Mutating an antibody Fv against a DUF985 domain-containing protein

Target, a DUF985 domain-containing protein from the Bacteroidota/Chlorobiota group: MDSKARYYIDKLGLQKHPEGGYYREIYRAGEMFFTETIPAKKLNKKNISTSIYFLLSGRDKSLFHRLKSDEIWHFYDGCDVVLYMIDENGKLNKVQLGKGSEEFQFVIPKNHWFAAELVDKNSFALVGCTVSPGFDFKDFELAERDKLVNKFPEHEKLIKKFTKP

Starting Fv: VH: QVQLVQSGAEVKKPGSSVKVSCKASGGDFDSFRLSWVRQAPGQGLEWMGGILLNSEITNYAQKFQGRVTITADESTSTAYMELSSLRSEDTAVYYCARRNGEDDGSFGLDIWGQGTMVTVSS VL: DIQMTQSPSTLSASVGDRVTITCRASQSVPLRLAWYQQKPGKAPKLLIYKADTLASGVPSRFSGSGSGTEFTLTISSLQPDDFATYYCQQKVRQIATFGGGTKVEIK

The predicted pose of the binder on its target:
């Protein structure tokens, strides 16, 4: 593990994330708002916003997952990160985030499948991730390989790279 | 210990295309950002473009946008540069080169291939 | 793309001389500048990256300085092995450009 990655993990109290990498929630707004579910028009209560530190080290991956909220990535330190996003229609987009690309923030739209890896497998990246409406594991969906490949067979190689067998 | 070995010299006619290969050995292919640089006889160095090998994200110099295609094959640890619509001005030595692996989003091409001479003549 | 203007294009010097080569960018390129040495028939060799950091195995007589738009390569005491062509390079937003080169010739 990169020595600076270890420093951040210890300093910031980061823990392993189900998607991969390390994280810690640093903010959860006390303010709530209500969302309406369709078709029943039921009201769901959500925090306005949440934010975490997120770290990838070496060959760590953020596995394909999706949320029901937009997620903003903020680059803080390390090497660039590649974000892979598959939209609801199966269109693949790639974004490089960090000092090399000079793209320091990026919004991942809700309901997009997304994954990430480091540009340099001998390095690390520290980012912030802000989710609005706030993050809840009830909205978190980790991809199942066979289901995602069946849905987007044109991306089979990429999906296999970023899913569990 | 990383080495870059390029394909051999080529002679091409104007209007055709050339595809030069660059095989990497002695390191992890998926940790490399690889650049293509050319040098016409008696002239300076000219950066053409680069590729991040693990994601295949490419960037091209504006002069070559639309004529150059850089690709990679991780299974063979080989990158390719294809230049189309060749002209006599494209006669040059073509190099592949990689950055030194430092992680500040930077560059610094520390490993170079041996070069591939491409001659475009009618 | 950022343009790099390198001067002089040719420089005549003797062994032991102090040699200075300059490179100017059309836009600011903070610390994203490298210097290369090339001998005839050979691939370029990295000398300096991050404007002032020596690459591994490069003699300490080589030094780099500058920031923003103006950068220099200095050879404090020219040696016989140093007669070559020198290039600067910037890379901002993953797009690189080289300077036109400076040929250092024996006087």

Numbering runs sequentially along each chain. Binder residues are labelled heavy or light, and all others belong to the target. Structures were computed rather than measured, and each mutation's effect was inferred from the predicted interface.

The site combined strands with charged loops. Heavy Asp28 and Asp30 formed salt bridges with target Arg59, while light Arg32 and Arg93 paired with target Glu102. Heavy Leu52, Ser55 and Ile57 covered a more hydrophobic patch around target Val82, Tyr84, Lys94 and Val119. Each round began from the reference, the best design so far.

1. With heavy D30E in place, the binder was predicted to underperform the reference. Heavy Asp30, in CDR-H1, had paired with Arg59, but the variant could not be placed reliably. Glutamate keeps the charge and adds a methylene, so reach probably mattered here as well as charge. The aspartate stayed.

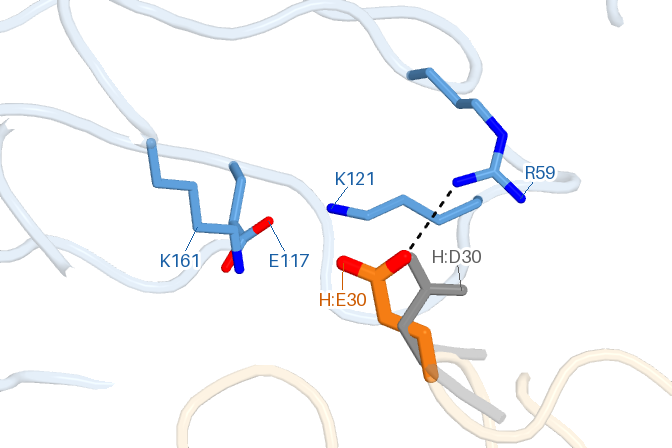
Heavy D30E near target Arg59, Lys121 and Lys161, with the old side chain gray, the new one orange and target residues blue. Here and below, any dashes link polar atoms that lie close in one sampled model; the text counts only contacts that most of the models share.

2. For the heavy R33Y and N54G variant, binding was expected to be stronger than the reference's. Heavy Tyr33 lost the arginine's hydrogen bond to Gln96, and heavy Gly54 gave up bonds to Leu118 and Lys161. In exchange, heavy Asp30 and Ser31 gained hydrogen bonds to Lys121, although light Gln94 lost one to Gly100. Removing a charge and trimming CDR-H2 may have let CDR-H1 settle closer. The mutations' effects could not be separated, and both were carried forward.

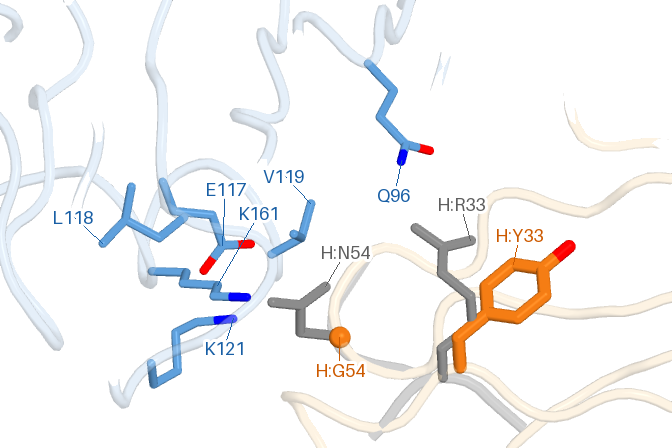
Heavy N54G and R33Y with target Gln96, Leu118, Lys121 and Lys161.

3. Heavy D30N with light R32I was flagged as probably far looser than the reference in the prediction. Asparagine removed the charge facing Arg59. Isoleucine could reproduce neither light Arg32's salt bridge to Glu102 nor its hydrogen bond to the Lys99 backbone. No dependable pose emerged, plausibly because two charged anchors went together, and the pair was dropped.

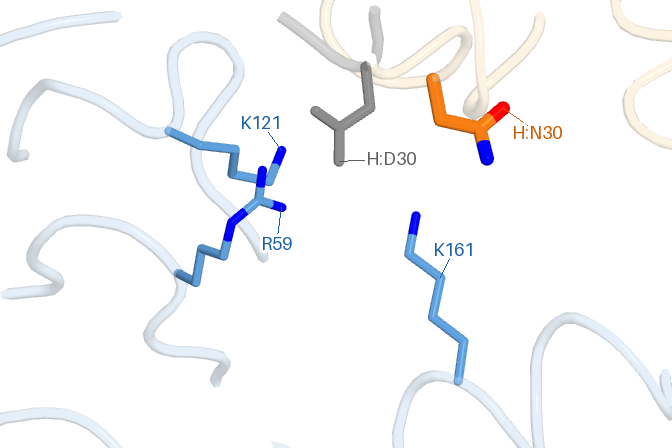
Heavy D30N with target Arg59, Lys121 and Lys161.

4. The combination of heavy D30Y, L52W and S55W with light R32D seemed to hurt predicted binding badly and was discarded. Tryptophans replaced smaller residues that had rested against Val119, Val82 and Tyr84. Meanwhile, Arg59 lost an acidic partner, and an acid replaced an arginine facing Glu102. Crowding and repulsion were both plausible, but the pose was too uncertain to tell.

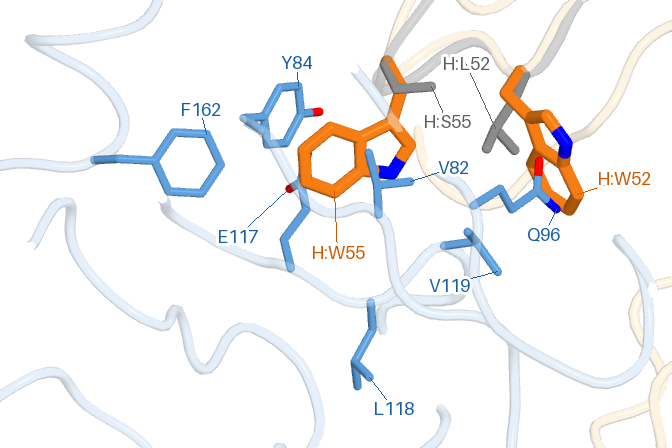
Heavy S55W and L52W, laid onto the earlier pose, with target Val82, Tyr84 and Val119.

5. This round logged heavy D30W with light R32S, R93Q and Q94Y, and predicted affinity worsened sharply. The mutations removed the charges behind salt bridges to Arg59 and Glu102, a second arginine near Glu102, and the glutamine that bonded to Gln96. Lost charge pairing may explain why no clear binding mode remained. None was kept.

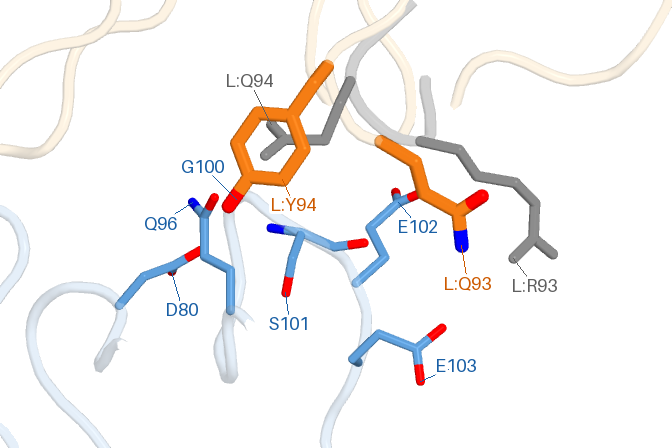
Light Q94Y and R93Q, laid onto the earlier pose, with target Gln96, Ser101 and Glu102.

6. With heavy S31T and I57L in place, the modelled binder fell short of the reference. Heavy Thr31 leaned on Lys121 without serine's hydrogen bond to its backbone, and heavy Asp30 no longer packed there. Heavy Leu57 kept Lys94 but traded Val82 for Gln96. Even conservative changes in branching apparently disturbed the fit, despite a restored bond from light Gln94 to Gly100. The reference stood.

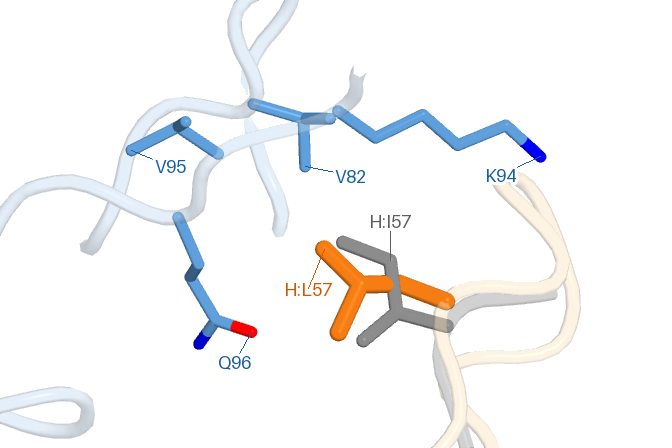
Heavy I57L with target Val82, Lys94 and Gln96.

7. For the heavy S31K variant, binding was expected to be much weaker than the reference's. Serine's short hydroxyl side chain had bonded to the Lys121 backbone, whereas the lysine variant found no convincing pose. A long, positive side chain probably suited this spot near Lys121 and Arg59 poorly. Serine was retained.

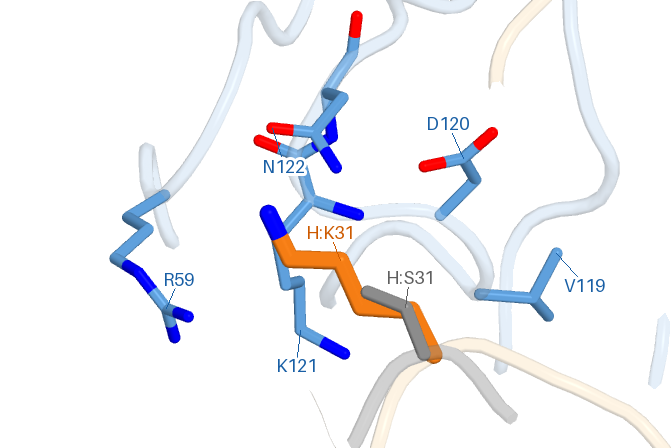
Heavy S31K, laid onto the earlier pose, with target Arg59, Asp120 and Lys121.

8. Light V92R was flagged by the prediction as probably tighter than the reference. This CDR-L3 valine had only grazed Glu102, while arginine lay against it and formed a salt bridge. The extra length and positive charge presumably complemented the glutamate, which light Arg32 already engaged. As the sole mutation, V92R could be credited with the gain, and it joined the reference.

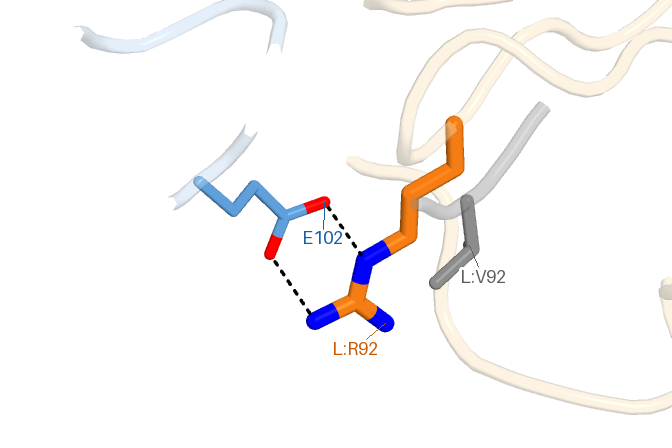
Light V92R with target Glu102.

9. The heavy D30L, L52Y, G54Y and S55P mutations seemed to do great harm to modelled binding and were set aside. Leucine could not pair with Arg59. In CDR-H2, tyrosines added bulk near Val119 and Lys161, while proline constrained a backbone that had bonded to Lys94. Without a trustworthy pose, these possible causes could not be distinguished.

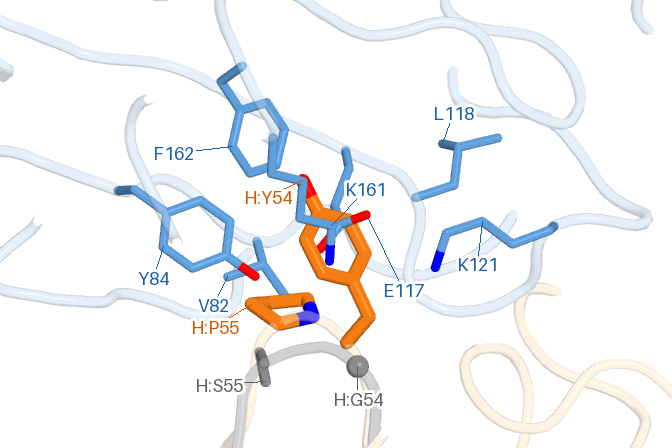
Heavy S55P and G54Y, laid onto the earlier pose, with target Val82, Tyr84 and Lys161.

10. Heavy D28E, S31K, I57R and R99K were logged next, and predicted affinity fell steeply. The pose shifted, with heavy Lys31 pairing with Glu117 close to the like-charged Lys161, and heavy Arg57 leaving Val82 and Lys94 for Ser101 and Glu103. Heavy Glu28 still held Arg59, and heavy Lys99 made no lasting contact. Heavy Asp30, however, lost both Arg59 and Lys121. The new salt bridges apparently could not repay those losses, and the reference stayed.

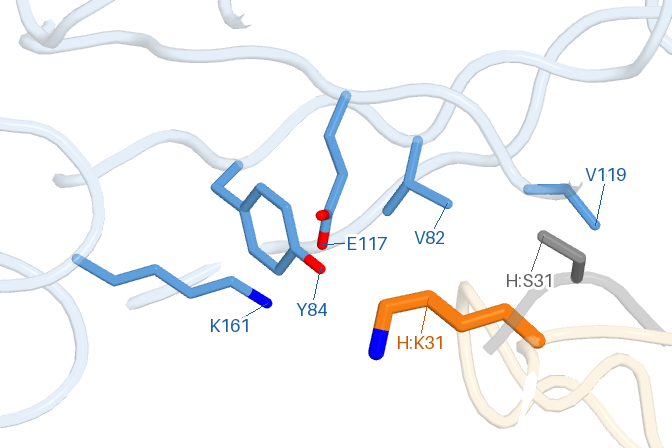
Heavy S31K, with the old binder laid onto the new pose, near target Glu117, Val119 and Lys161.

11. With heavy D30N, S31V and S55M and light R92S in place, the binder was predicted to trail the reference by a wide margin. The set removed charges facing Arg59 and Glu102 and the hydroxyl facing Lys121, and added bulk beside Val82 and Tyr84. Its placement was uncertain, perhaps because so many polar contacts were disrupted at once. It was not kept.

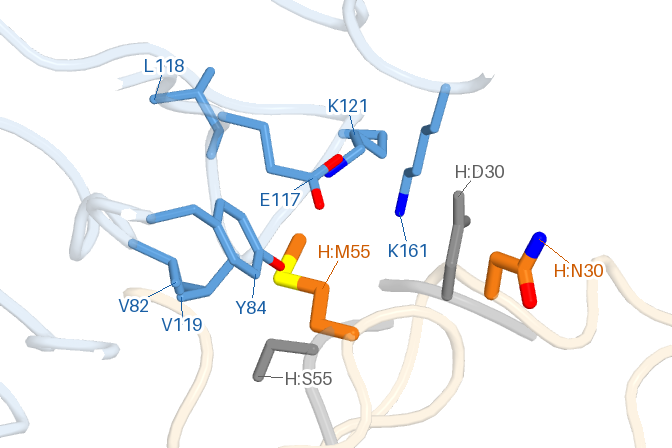
Heavy S55M and D30N with target Val82, Tyr84 and Lys121.

12. For the variant combining heavy F32Y with light L31G, R93K and Q94N, binding was expected to be stronger than the reference's. Light Lys93 stayed against Glu102, exchanging a salt bridge for a hydrogen bond through its own backbone. Light Asn94 bonded to Gln96, where the longer glutamine had rested on Gly100. Heavy Tyr32 only brushed Val119, light Gly31 had no stable contact, and heavy Gly54 lost a backbone bond it had been making to Lys161. A better-seated CDR-L3 was one possible explanation, though no mutation was isolated. All four entered the reference.

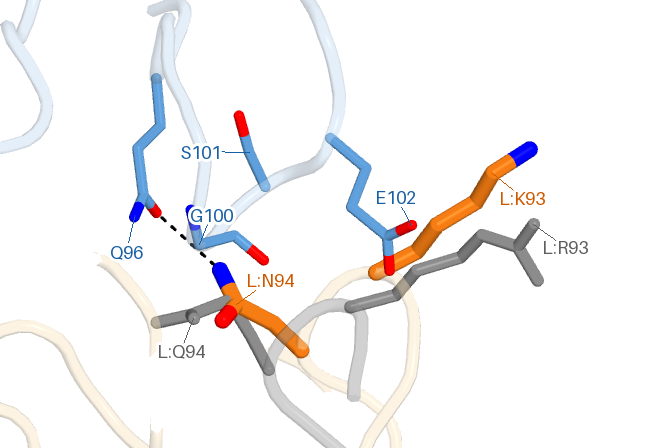
Light R93K and Q94N with target Gln96, Gly100 and Glu102.

13. Heavy D28S, L52I and D103F with light R92Y were flagged as probably much looser than the reference in the model. Heavy Ile52 preserved leucine's contacts, and heavy Phe103 added packing against Val119 and Asp120. However, heavy Ser28 and light Tyr92 lost the salt bridges to Arg59 and Glu102, respectively, and light Lys93 lost its backbone bond. Aromatic packing seemed a poor substitute for charge pairing, and the set was dropped.

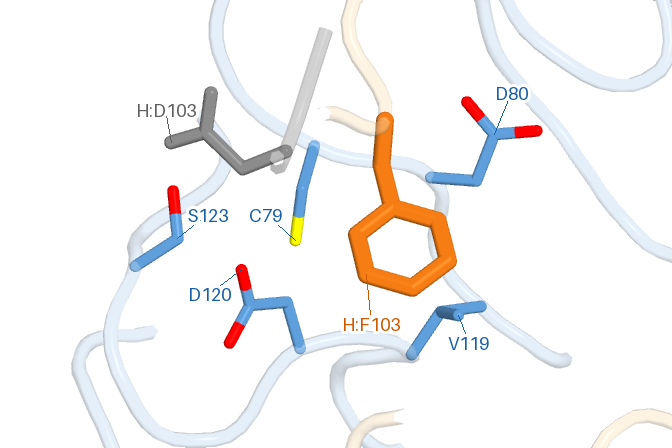
Heavy D103F with target Cys79, Val119 and Asp120.

14. The heavy S31D and G101S pair seemed to hurt predicted binding and was left behind. Heavy Asp31 lacked serine's bond to the Lys121 backbone, and heavy Asp30 lost its own bond to that residue. Heavy Ser101 skimmed Asp120 just as glycine had. The contacts therefore pointed tentatively to heavy position 31, where a carboxylate cannot donate a hydrogen bond as a hydroxyl can.

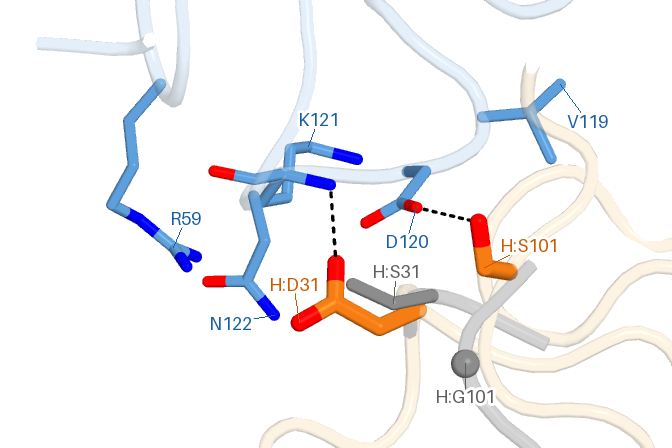
Heavy S31D and G101S with target Val119, Asp120 and Lys121.

15. This round logged heavy S55W and light R92H, and computed affinity worsened greatly. Tryptophan kept serine's contacts, reached Glu117 and Val119, and added hydrogen bonds. Yet heavy Asp28 and Asp30 both lost their salt bridges to Arg59, possibly because the large ring displaced CDR-H1. Light His92, shorter than arginine and mostly neutral, scarcely reached Glu102. Richer local contacts had come with losses elsewhere, and neither mutation was retained.

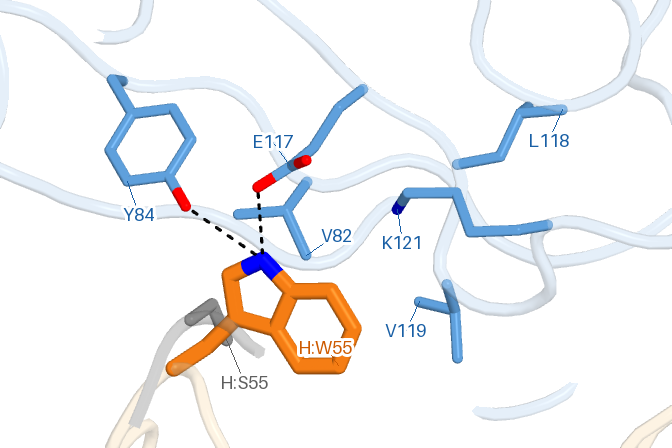
Heavy S55W with target Val82, Tyr84, Glu117 and Val119.

16. With heavy D104T in place, the binder appeared to match the reference in predicted binding. The CDR-H3 aspartate had made only glancing contact with Lys99. Threonine nestled against Cys79 and Asp80 and hydrogen-bonded to the latter's side chain and backbone. The contacts did not explain why no gain followed, and the reference was unchanged.

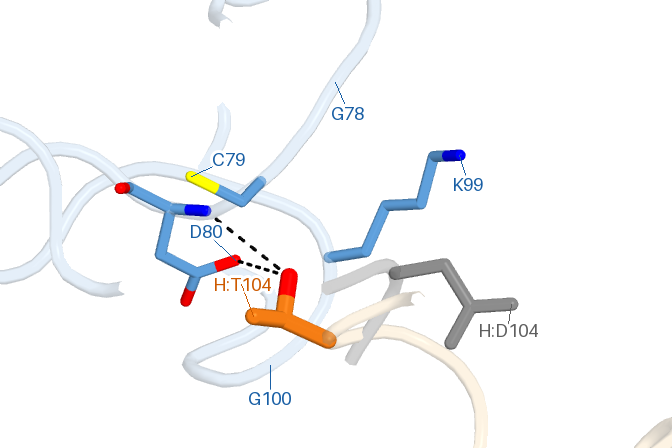
Heavy D104T with target Cys79, Asp80 and Lys99.

17. For the variant with heavy D30Q, I57V and G105N and light R32H, binding was expected to be far weaker than the reference's. Heavy Gln30 kept only a hydrogen bond to Arg59, and light His32 disengaged from Lys99 and Glu102. Heavy Val57 preserved isoleucine's contacts, heavy Asn105 stayed peripheral, and heavy Ser55 slipped off Tyr84. The missing salt bridges were the likeliest cause, and the variant was discarded.

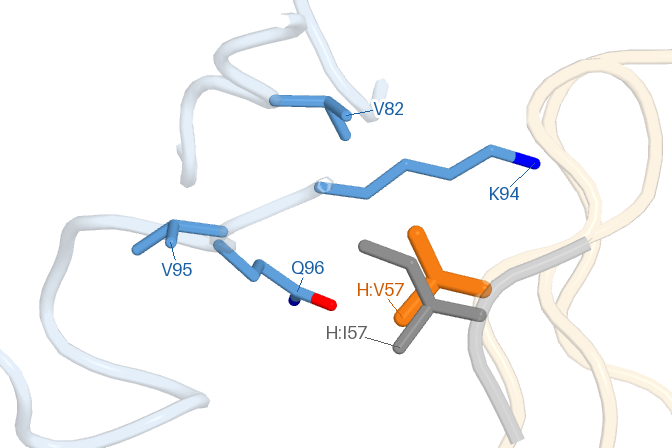
Heavy I57V with target Val82, Lys94 and Gln96.

The best design overall came from round 12 and was predicted to bind far better than the start, with a confidently modelled interface. It carried heavy F32Y, R33Y and N54G, and light L31G, V92R, R93K and Q94N.

Final Fv: VH: QVQLVQSGAEVKKPGSSVKVSCKASGGDFDSYYLSWVRQAPGQGLEWMGGILLGSEITNYAQKFQGRVTITADESTSTAYMELSSLRSEDTAVYYCARRNGEDDGSFGLDIWGQGTMVTVSS VL: DIQMTQSPSTLSASVGDRVTITCRASQSVPGRLAWYQQKPGKAPKLLIYKADTLASGVPSRFSGSGSGTEFTLTISSLQPDDFATYYCQQKRKNIATFGGGTKVEIK

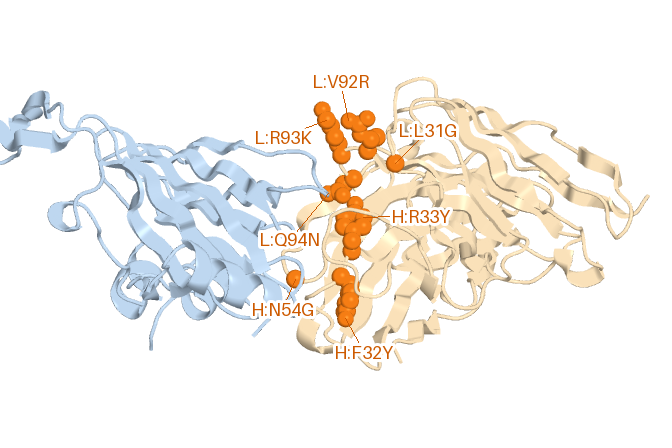
The final complex, with the target pale blue, the binder pale orange and side chains that differ from the start as orange spheres.

The predictions favored a binder with two oppositely charged anchors. One was acidic, with heavy Asp28 and Asp30 facing target Arg59, supported by the small hydroxyl side chain of heavy Ser31 at the Lys121 backbone. The other was basic, with light Arg32, Arg92 and Lys93 around target Glu102, supported by the amide of light Asn94 at Gln96. On the hydrophobic patch, the favored design kept aliphatic heavy Leu52 and Ile57 alongside small heavy Gly54 and Ser55.

The predictions disfavored every variant that replaced heavy Asp30, heavy Ser31, light Arg32 or light Arg92, or that put bulky side chains into CDR-H2. Of those mutations, only heavy D30E and S31K were tested alone, so the other cautions are less certain. Overall, the predictions favored preserving both anchors over adding contacts at their expense.